Target, a DUF507 family protein from unclassified Deltaproteobacteria: MKLYSSKIKPIAQEMTRALINQEAIEVDDGKAAEVELDIESTLKEYLRFDREINDEARALVEKRGLDYSAFGRTKRDLAKRENFGIGEDALAWIMDQLIELLLYTPHVEEVYFEDNKLRLVIRPILRKHMEVDEDLDEEVRKRIKNLSEGSTSWDIKYEQVMKDMKRRKGLED

Starting design, a 65-residue minibinder: MSIKEEYREKREALIARLREEGYDISEKGRNGATYRDLPSPSMIARAYGFDPDEKLEEIYKEIFS

A model of the two together, with the target as the first chain:
Amino acid sequence: MKLYSSKIKPIAQEMTRALINQEAIEVDDGKAAEVELDIESTLKEYLRFDREINDEARALVEKRGLDYSAFGRTKRDLAKRENFGIGEDALAWIMDQLIELLLYTPHVEEVYFEDNKLRLVIRPILRKHMEVDEDLDEEVRKRIKNLSEGSTSWDIKYEQVMKDMKRRKGLED
Amino acid sequence: MSIKEEYREKREALIARLREEGYDISEKGRNGATYRDLPSPSMIARAYGFDPDEKLEEIYKEIFS
Repeated sequence: MKLYSSKIKPIAQEMTRALINQEAIEVDDGKAAEVELDIESTLKEYLRFDREINDEARALVEKRGLDYSAFGRTKRDLAKRENFGIGEDALAWIMDQLIELLLYTPHVEEVYFEDNKLRLVIRPILRKHMEVDEDLDEEVRKRIKNLSEGSTSWDIKYEQVMKDMKRRKGLED
Repeated sequence: MSIKEEYREKREALIARLREEGYDISEKGRNGATYRDLPSPSMIARAYGFDPDEKLEEIYKEIFS
């Protein structure tokens, strides 16, 4: 799973609306926009941490003279050291931060849902916007299913279609 | 006591306990953020430049359990 910068505003808007409409939180009149900004800031901080971990991993791979193929393992090791969730752990890590934000921010007047109910609201919204690569993989496979998977033709077409779809959707972080 | 009030009390207890344990919790961290704006022990540790460790997690769990 991956958080794209273009998904920050949609997530914040949808999540704030859902939390208020389901009465999970109480927000005074005119404060909903502040809650949206709080959620945006939390998501932006996640991307900042991810970039810092990427830079550290890249530097460490270079310093040790490792091949770039070691980048992924190096990044996972650094993330574990920092107690930072990436890949499959990203959604849960971000959700933990958002729950603590709602408990702390002065722009939320009251929280009515306990932890497990808050997660039931937050999780599907995050999942929908963060499964972009998985959803695109499925759509690409449907468009090119007439080619034999594992062939050179299939690999070339897959990459072409995937790149084109990401460009059209503004997913070029 | 409301959920938010209980959280605020536990958060203040966490910061007081971290200072007692010798963590340098000054007004501003390494990136200009303060502990008041950071939701978790891992984010506090990163902002203040100390390594997250098992002791930090234990203190957090003890207070927020």

Nothing here has been tested at the bench: all structures and all effects on binding are computed predictions.

## Design 1: position 57

The first mutation is E to G at position 57, in helix 3 of the binder, where the glutamate makes no lasting contact with the target. Predicted binding is reduced relative to the starting design, our first incumbent. The model cannot place the variant reliably. Glycine favors helices poorly, so the cost may lie in the binder's own fold.

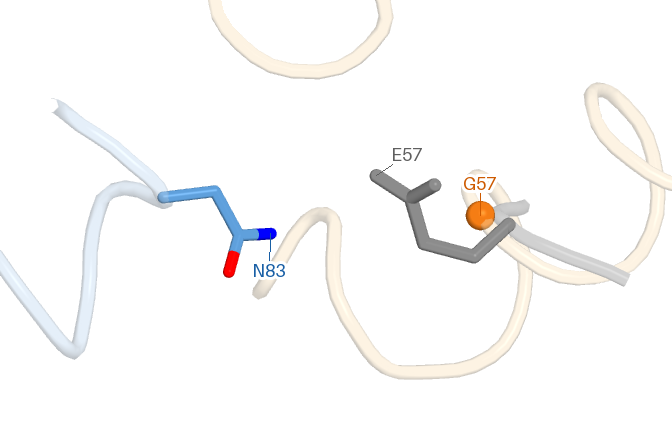
E to G at position 57, overlaid on the earlier pose near target N83, with the old side chain gray, the new one orange and target residues blue. Only one of the repeated predictions is pictured each time, with dashes for its possible hydrogen bonds; the discussion ignores those that don't recur across predictions.

## Design 2: position 39

Next comes P to H at position 39, a loop residue resting against target E100. The mutation is predicted to be harmless, with no real gain. Histidine contacts target D96 and E100, hydrogen bonding to E100 through both side chain and backbone, and binder Y35 meets target Y104. These additions may only offset the loss of proline's rigidity. The incumbent stays.

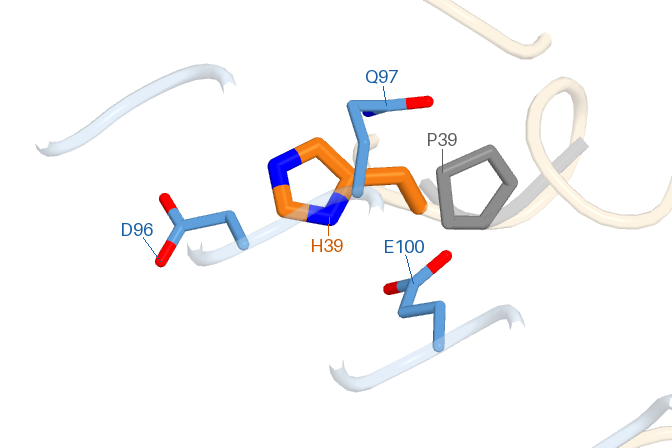
P to H at position 39 near target D96, Q97 and E100, with the old binder overlaid on the new pose.

## Design 3: position 2

Near the binder's N terminus, S2 hydrogen bonds to target E110. Changing S to K at position 2 is expected to reduce affinity, and no dependable binding mode emerges. Lysine might seem a natural partner for glutamate, but a short serine may hold this hydrogen bond better than a long, flexible chain. Serine remains.

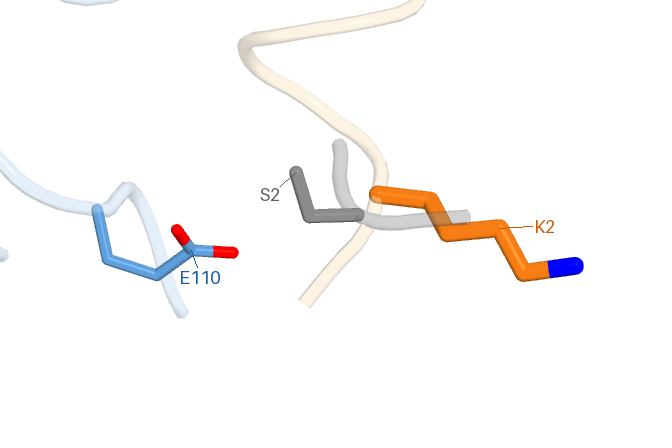
S to K at position 2, beside target E110.

## Design 4: position 46

In helix 2, binder R46 lies against target F49 and forms a salt bridge with target E82. With R to F at position 46, predicted binding is essentially unchanged. The ring contacts target F49, I53 and E82. Elsewhere, binder R30 gains a salt bridge to target E52, while binder I3 leaves target V111. Nonpolar contact apparently can stand in for the original salt bridge, but the incumbent keeps its place.

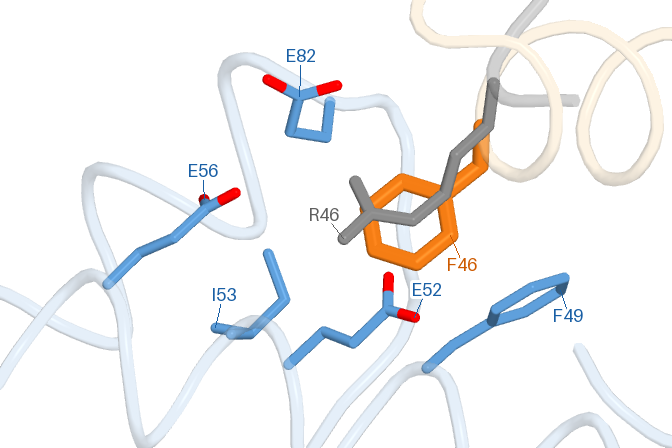
R to F at position 46, among target F49, E52, I53, E56 and E82.

## Design 5: position 4

Binder K4, in helix 1, hydrogen bonds to the backbone of target L102, L103, T105 and V108, and lies along V108, E110 and V111. The mutation K to W at position 4 is predicted to be harmful, leaving the binder's placement uncertain. Lysine's ammonium group suits a cluster of backbone carbonyls, which a bulky indole probably cannot satisfy. Lysine stays.

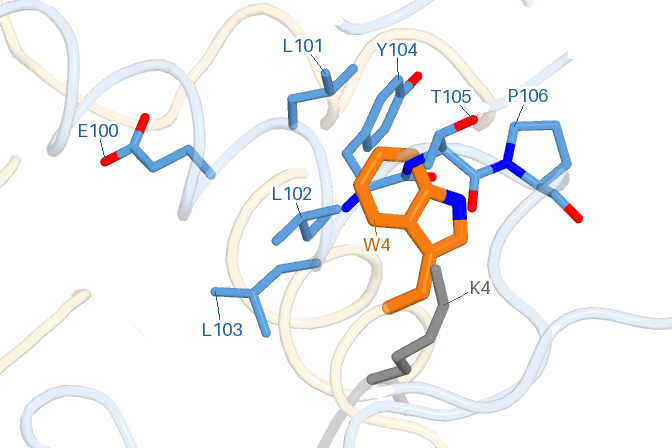
K to W at position 4, overlaid on the earlier pose beside target residues E100 through P106.

## Design 6: position 3

This design changes I to L at position 3, where the helix 1 isoleucine touches target V111. It is more likely to bind, by the model. Leucine keeps V111 and also reaches target E114, while binder Y35 and R36 settle against target Y104 and T42, respectively. Branching farther from the backbone may suit both the helix and this surface. This design becomes the incumbent.

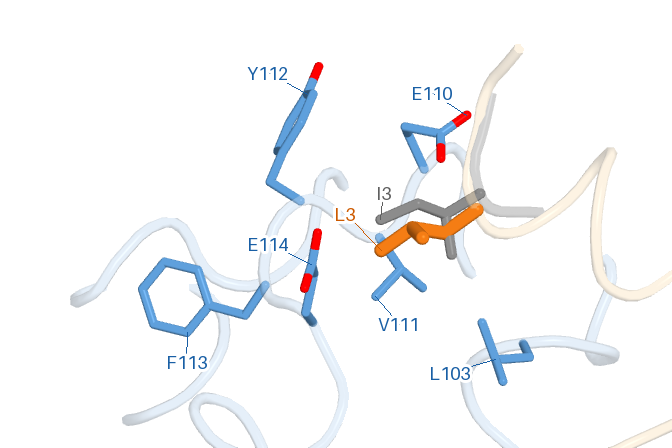
I to L at position 3, near target L103, V111 and E114.

## Design 7: position 60

Binder Y60, in helix 3, only grazes target E100. Substituting Y to Q at position 60 is expected to reduce affinity sharply. The model finds no convincing arrangement for the complex. So faint a contact hardly explains the loss; the ring may instead support the binder's own core. The mutation is dropped.

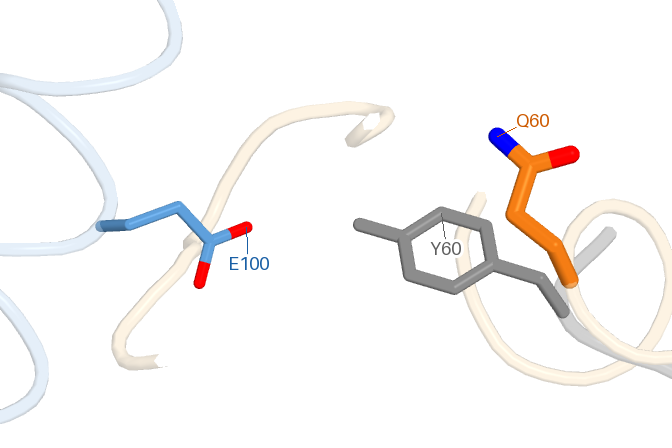
Y to Q at position 60, overlaid on the earlier pose near target E100.

## Design 8: position 4

In the incumbent, K4 retains its hydrogen bonds to the target backbone and contacts target L103 and V108 through V111. With K to Q at position 4, predicted binding is greatly reduced, and the binder has no well-defined position. Glutamine can donate hydrogen bonds but is shorter and neutral, which suggests that the site needs lysine's reach, its charge or both. The incumbent stands.

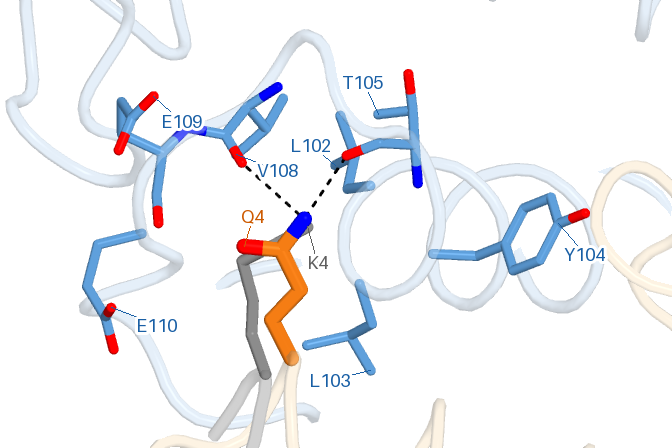
K to Q at position 4, beside target L102, L103, T105 and V108.

## Design 9: position 3

The mutation is L to V at position 3, where leucine contacts target V111 and E114. The variant is less likely to bind, by the model, which cannot dock it with confidence. Valine is shorter than both leucine and isoleucine and may fall short of the target surface. Leucine is kept.

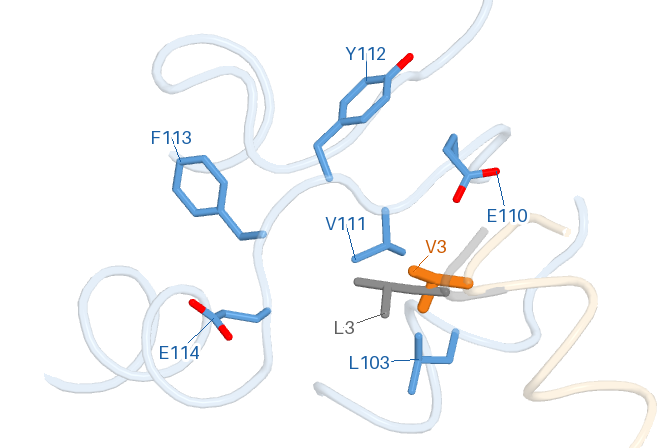
L to V at position 3, near target L103, V111 and E114.

## Design 10: position 46

In the incumbent, binder R46 touches target F49 and pairs with target E52, but also sits near the like charge of target R48. Changing R to L at position 46 is expected to enhance affinity greatly.

Leucine nestles among target F49, F84 and W93, and the binder shifts. Its R36 gains a backbone hydrogen bond to target Y104, L38 meets target E45, and P39 meets target T42. Binder L3 leaves target V111, and binder Y35 leaves target L101 and Y104. Phenylalanine also removed the charge, on the starting design, without a predicted benefit, so leucine's fit in this aromatic patch probably matters beyond any relief of repulsion. This is the new incumbent.

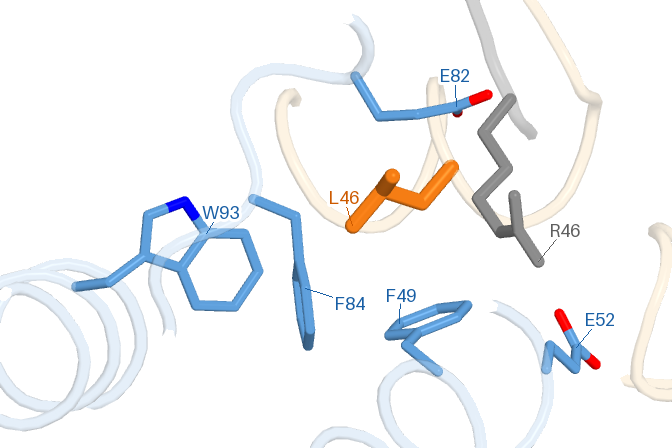
R to L at position 46, among target F49, E52, E82, F84 and W93.

## Design 11: position 52

Binder P52, in the loop after helix 2, sits against target E82 and N83. The mutation P to S at position 52 is predicted to be very harmful. Serine only brushes target R81, E82 and N83. Binder L38 and M43 also lose target E45, and binder P39 loses target T42. Proline likely provides both a contact surface and a stiff loop that positions the rest, and it is retained.

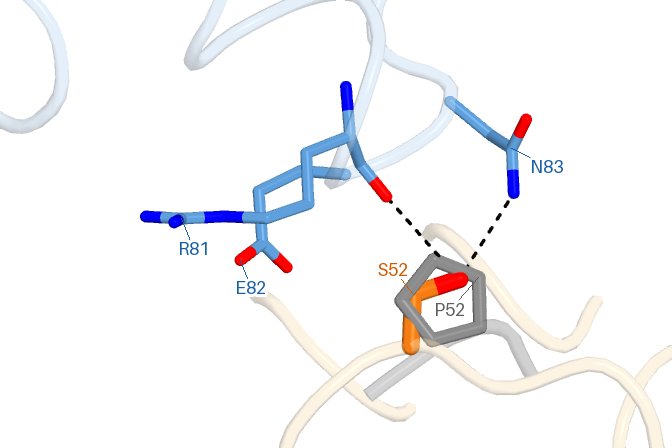
P to S at position 52, beside target R81, E82 and N83.

## Design 12: position 4

Here the mutation is K to D at position 4, replacing the lysine that bonds to the backbone of target L102, L103, T105 and V108. Predicted binding is severely reduced, with no trustworthy model of the complex. Aspartate cannot donate those hydrogen bonds, and its charge probably repels the carbonyls and target E109 and E110. Like tryptophan and glutamine, it lacks a long, positively charged arm. The incumbent holds.

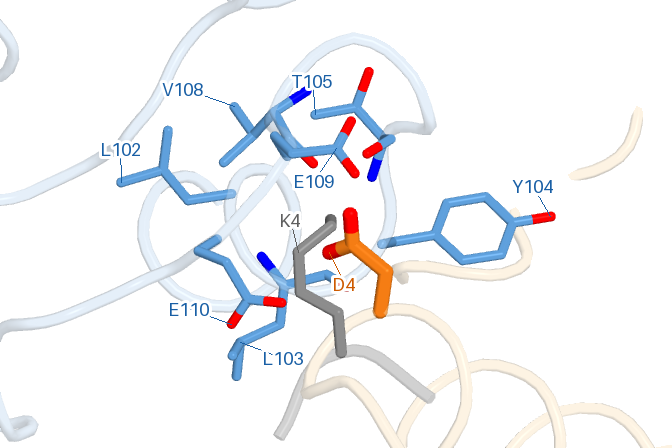
K to D at position 4, overlaid on the earlier pose near target L102, L103, T105 and V108 through E110.

## Design 13: position 47

Binder A47, in helix 2, lies against target F49. With A to I at position 47, the design is far less likely to bind, by the model, and its orientation is unresolved. There may be room for little more than a methyl group beside the ring. Alanine stays.

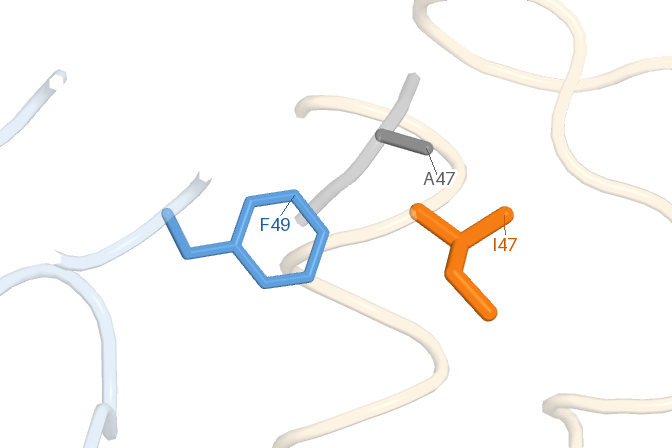
A to I at position 47, next to target F49.

## Design 14: position 11

In helix 1, binder R11 both rests on target Y104 and hydrogen bonds to it. A large drop in affinity is expected from R to N at position 11. The model does not settle on a complex. Asparagine is probably too short to reach the tyrosine, and it lacks arginine's broad, charged tip. Arginine is kept.

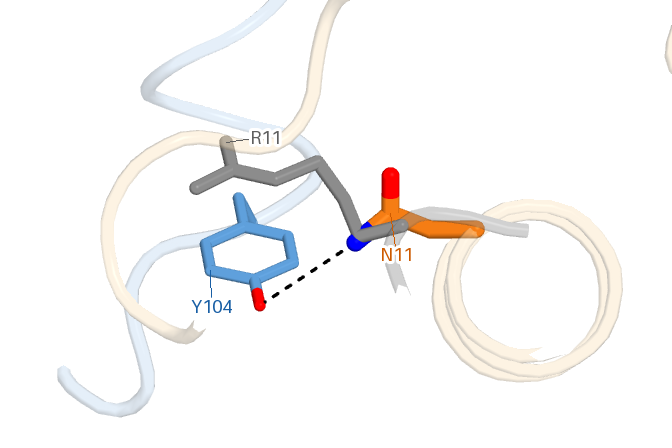
R to N at position 11, next to target Y104.

## Design 15: position 43

Binder M43, in helix 2, is surrounded by target T42, E45, Y46, F49, W93 and Q97. Changing M to L at position 43 is predicted to be strongly harmful. Leucine merely skims target T42, E45, W93 and Q97. Binder P39 loses target T42, although binder L3 regains target V111. The pocket seems to need methionine's long, unbranched chain, so the incumbent remains.

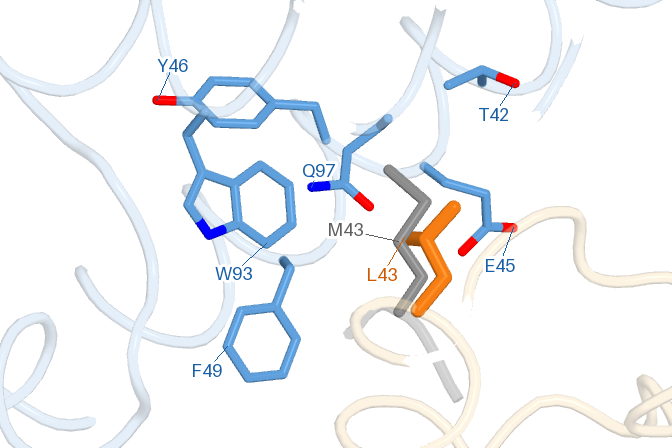
M to L at position 43, among target T42, E45, Y46, F49, W93 and Q97.

## Design 16: position 43

The same methionine, in its pocket around target Y46, F49 and W93, now undergoes M to V at position 43. Predicted binding is much reduced. Valine keeps only W93. Binder R11 loses its hydrogen bond to target Y104, L38 leaves target E45, and P39 trades target T42 for E100, while L3 returns to target V111. As with leucine, a shorter, branched chain probably leaves the pocket underfilled. Methionine is retained.

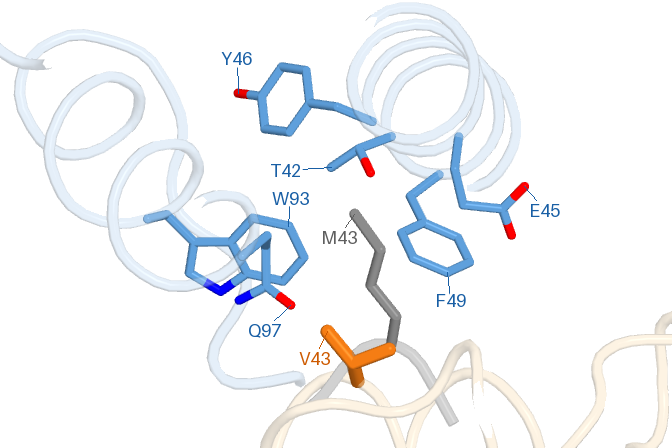
M to V at position 43, among target T42, E45, Y46, F49, W93 and Q97.

## Design 17: position 42

Binder S42, early in helix 2, makes only glancing contact with target W93 and Q97. The mutation S to D at position 42 is predicted to be helpful. Aspartate touches the same residues just as lightly, so the contacts do not explain the gain. One possibility is that its negative charge stabilizes the helix's N-terminal end. This design takes over as the incumbent.

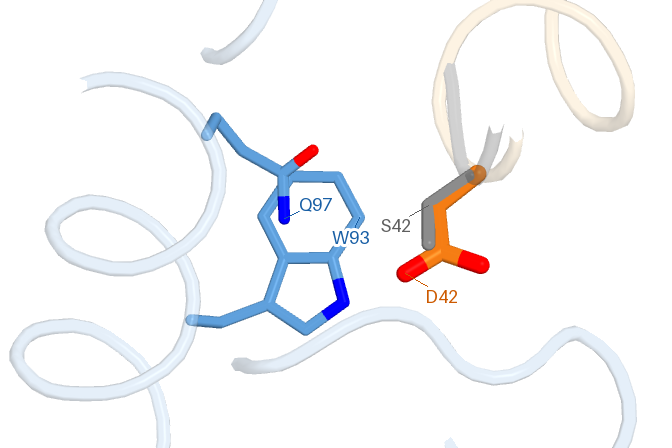
S to D at position 42, near target W93 and Q97.

## Design 18: position 38

Binder L38, a loop residue, leans on target E45. The mutation L to Y at position 38 is expected to reduce affinity. Yet tyrosine hydrogen bonds to target E45 and R48 and contacts E45 and F49, while binder P39 gains target Y104. The added contacts do not account for the loss, though exposed hydrogen bonds may be worth little in competition with water. Leucine stays.

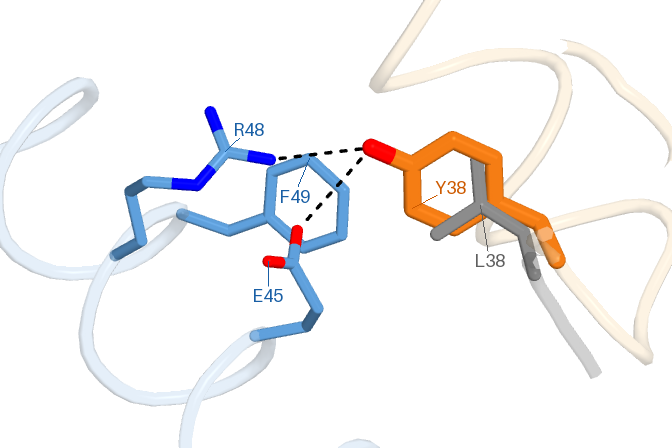
L to Y at position 38, near target E45, R48 and F49.

## What the target wants

Design 17 is the best overall, carrying I to L at position 3, R to L at position 46 and S to D at position 42. Its predicted binding is greatly improved over the start, and its interface is modelled with confidence.

Final sequence: MSLKEEYREKREALIARLREEGYDISEKGRNGATYRDLPSPDMIALAYGFDPDEKLEEIYKEIFS

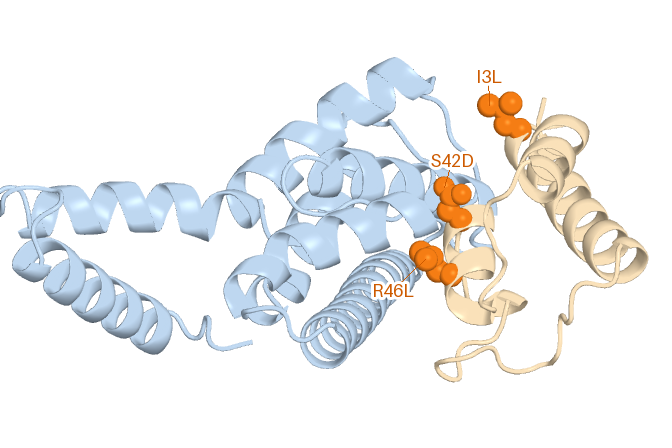
The final complex, with the target pale blue, the binder pale orange and the side chains that differ from the start as orange spheres.

On helix 1, the predictions favor lysine at position 4, bonding to the target backbone at L102, L103, T105 and V108, and a long arginine at 11 against target Y104. Binder Y7, never varied, contacts target L103 and Y104 and hydrogen bonds to E100. Leucine is preferred at 3, although it makes no steady contact in the final complex.

On helix 2, they favor nonpolar side chains shaped to the target's aromatic patch: flexible methionine at 43, leucine at 46 against target F49, F84 and W93, and small alanine at 47. Aspartate is preferred at 42, and the flanking loops suit leucine at 38 and proline at 52.

The predictions argue against replacing binder K4 or S2, shortening the side chains at 3 or 11, branching at 43 and adding bulk at 47. They also favor keeping binder E57 and Y60 despite little or no target contact. Extra hydrogen bonds, as at 38 and 39, do not by themselves improve predicted binding.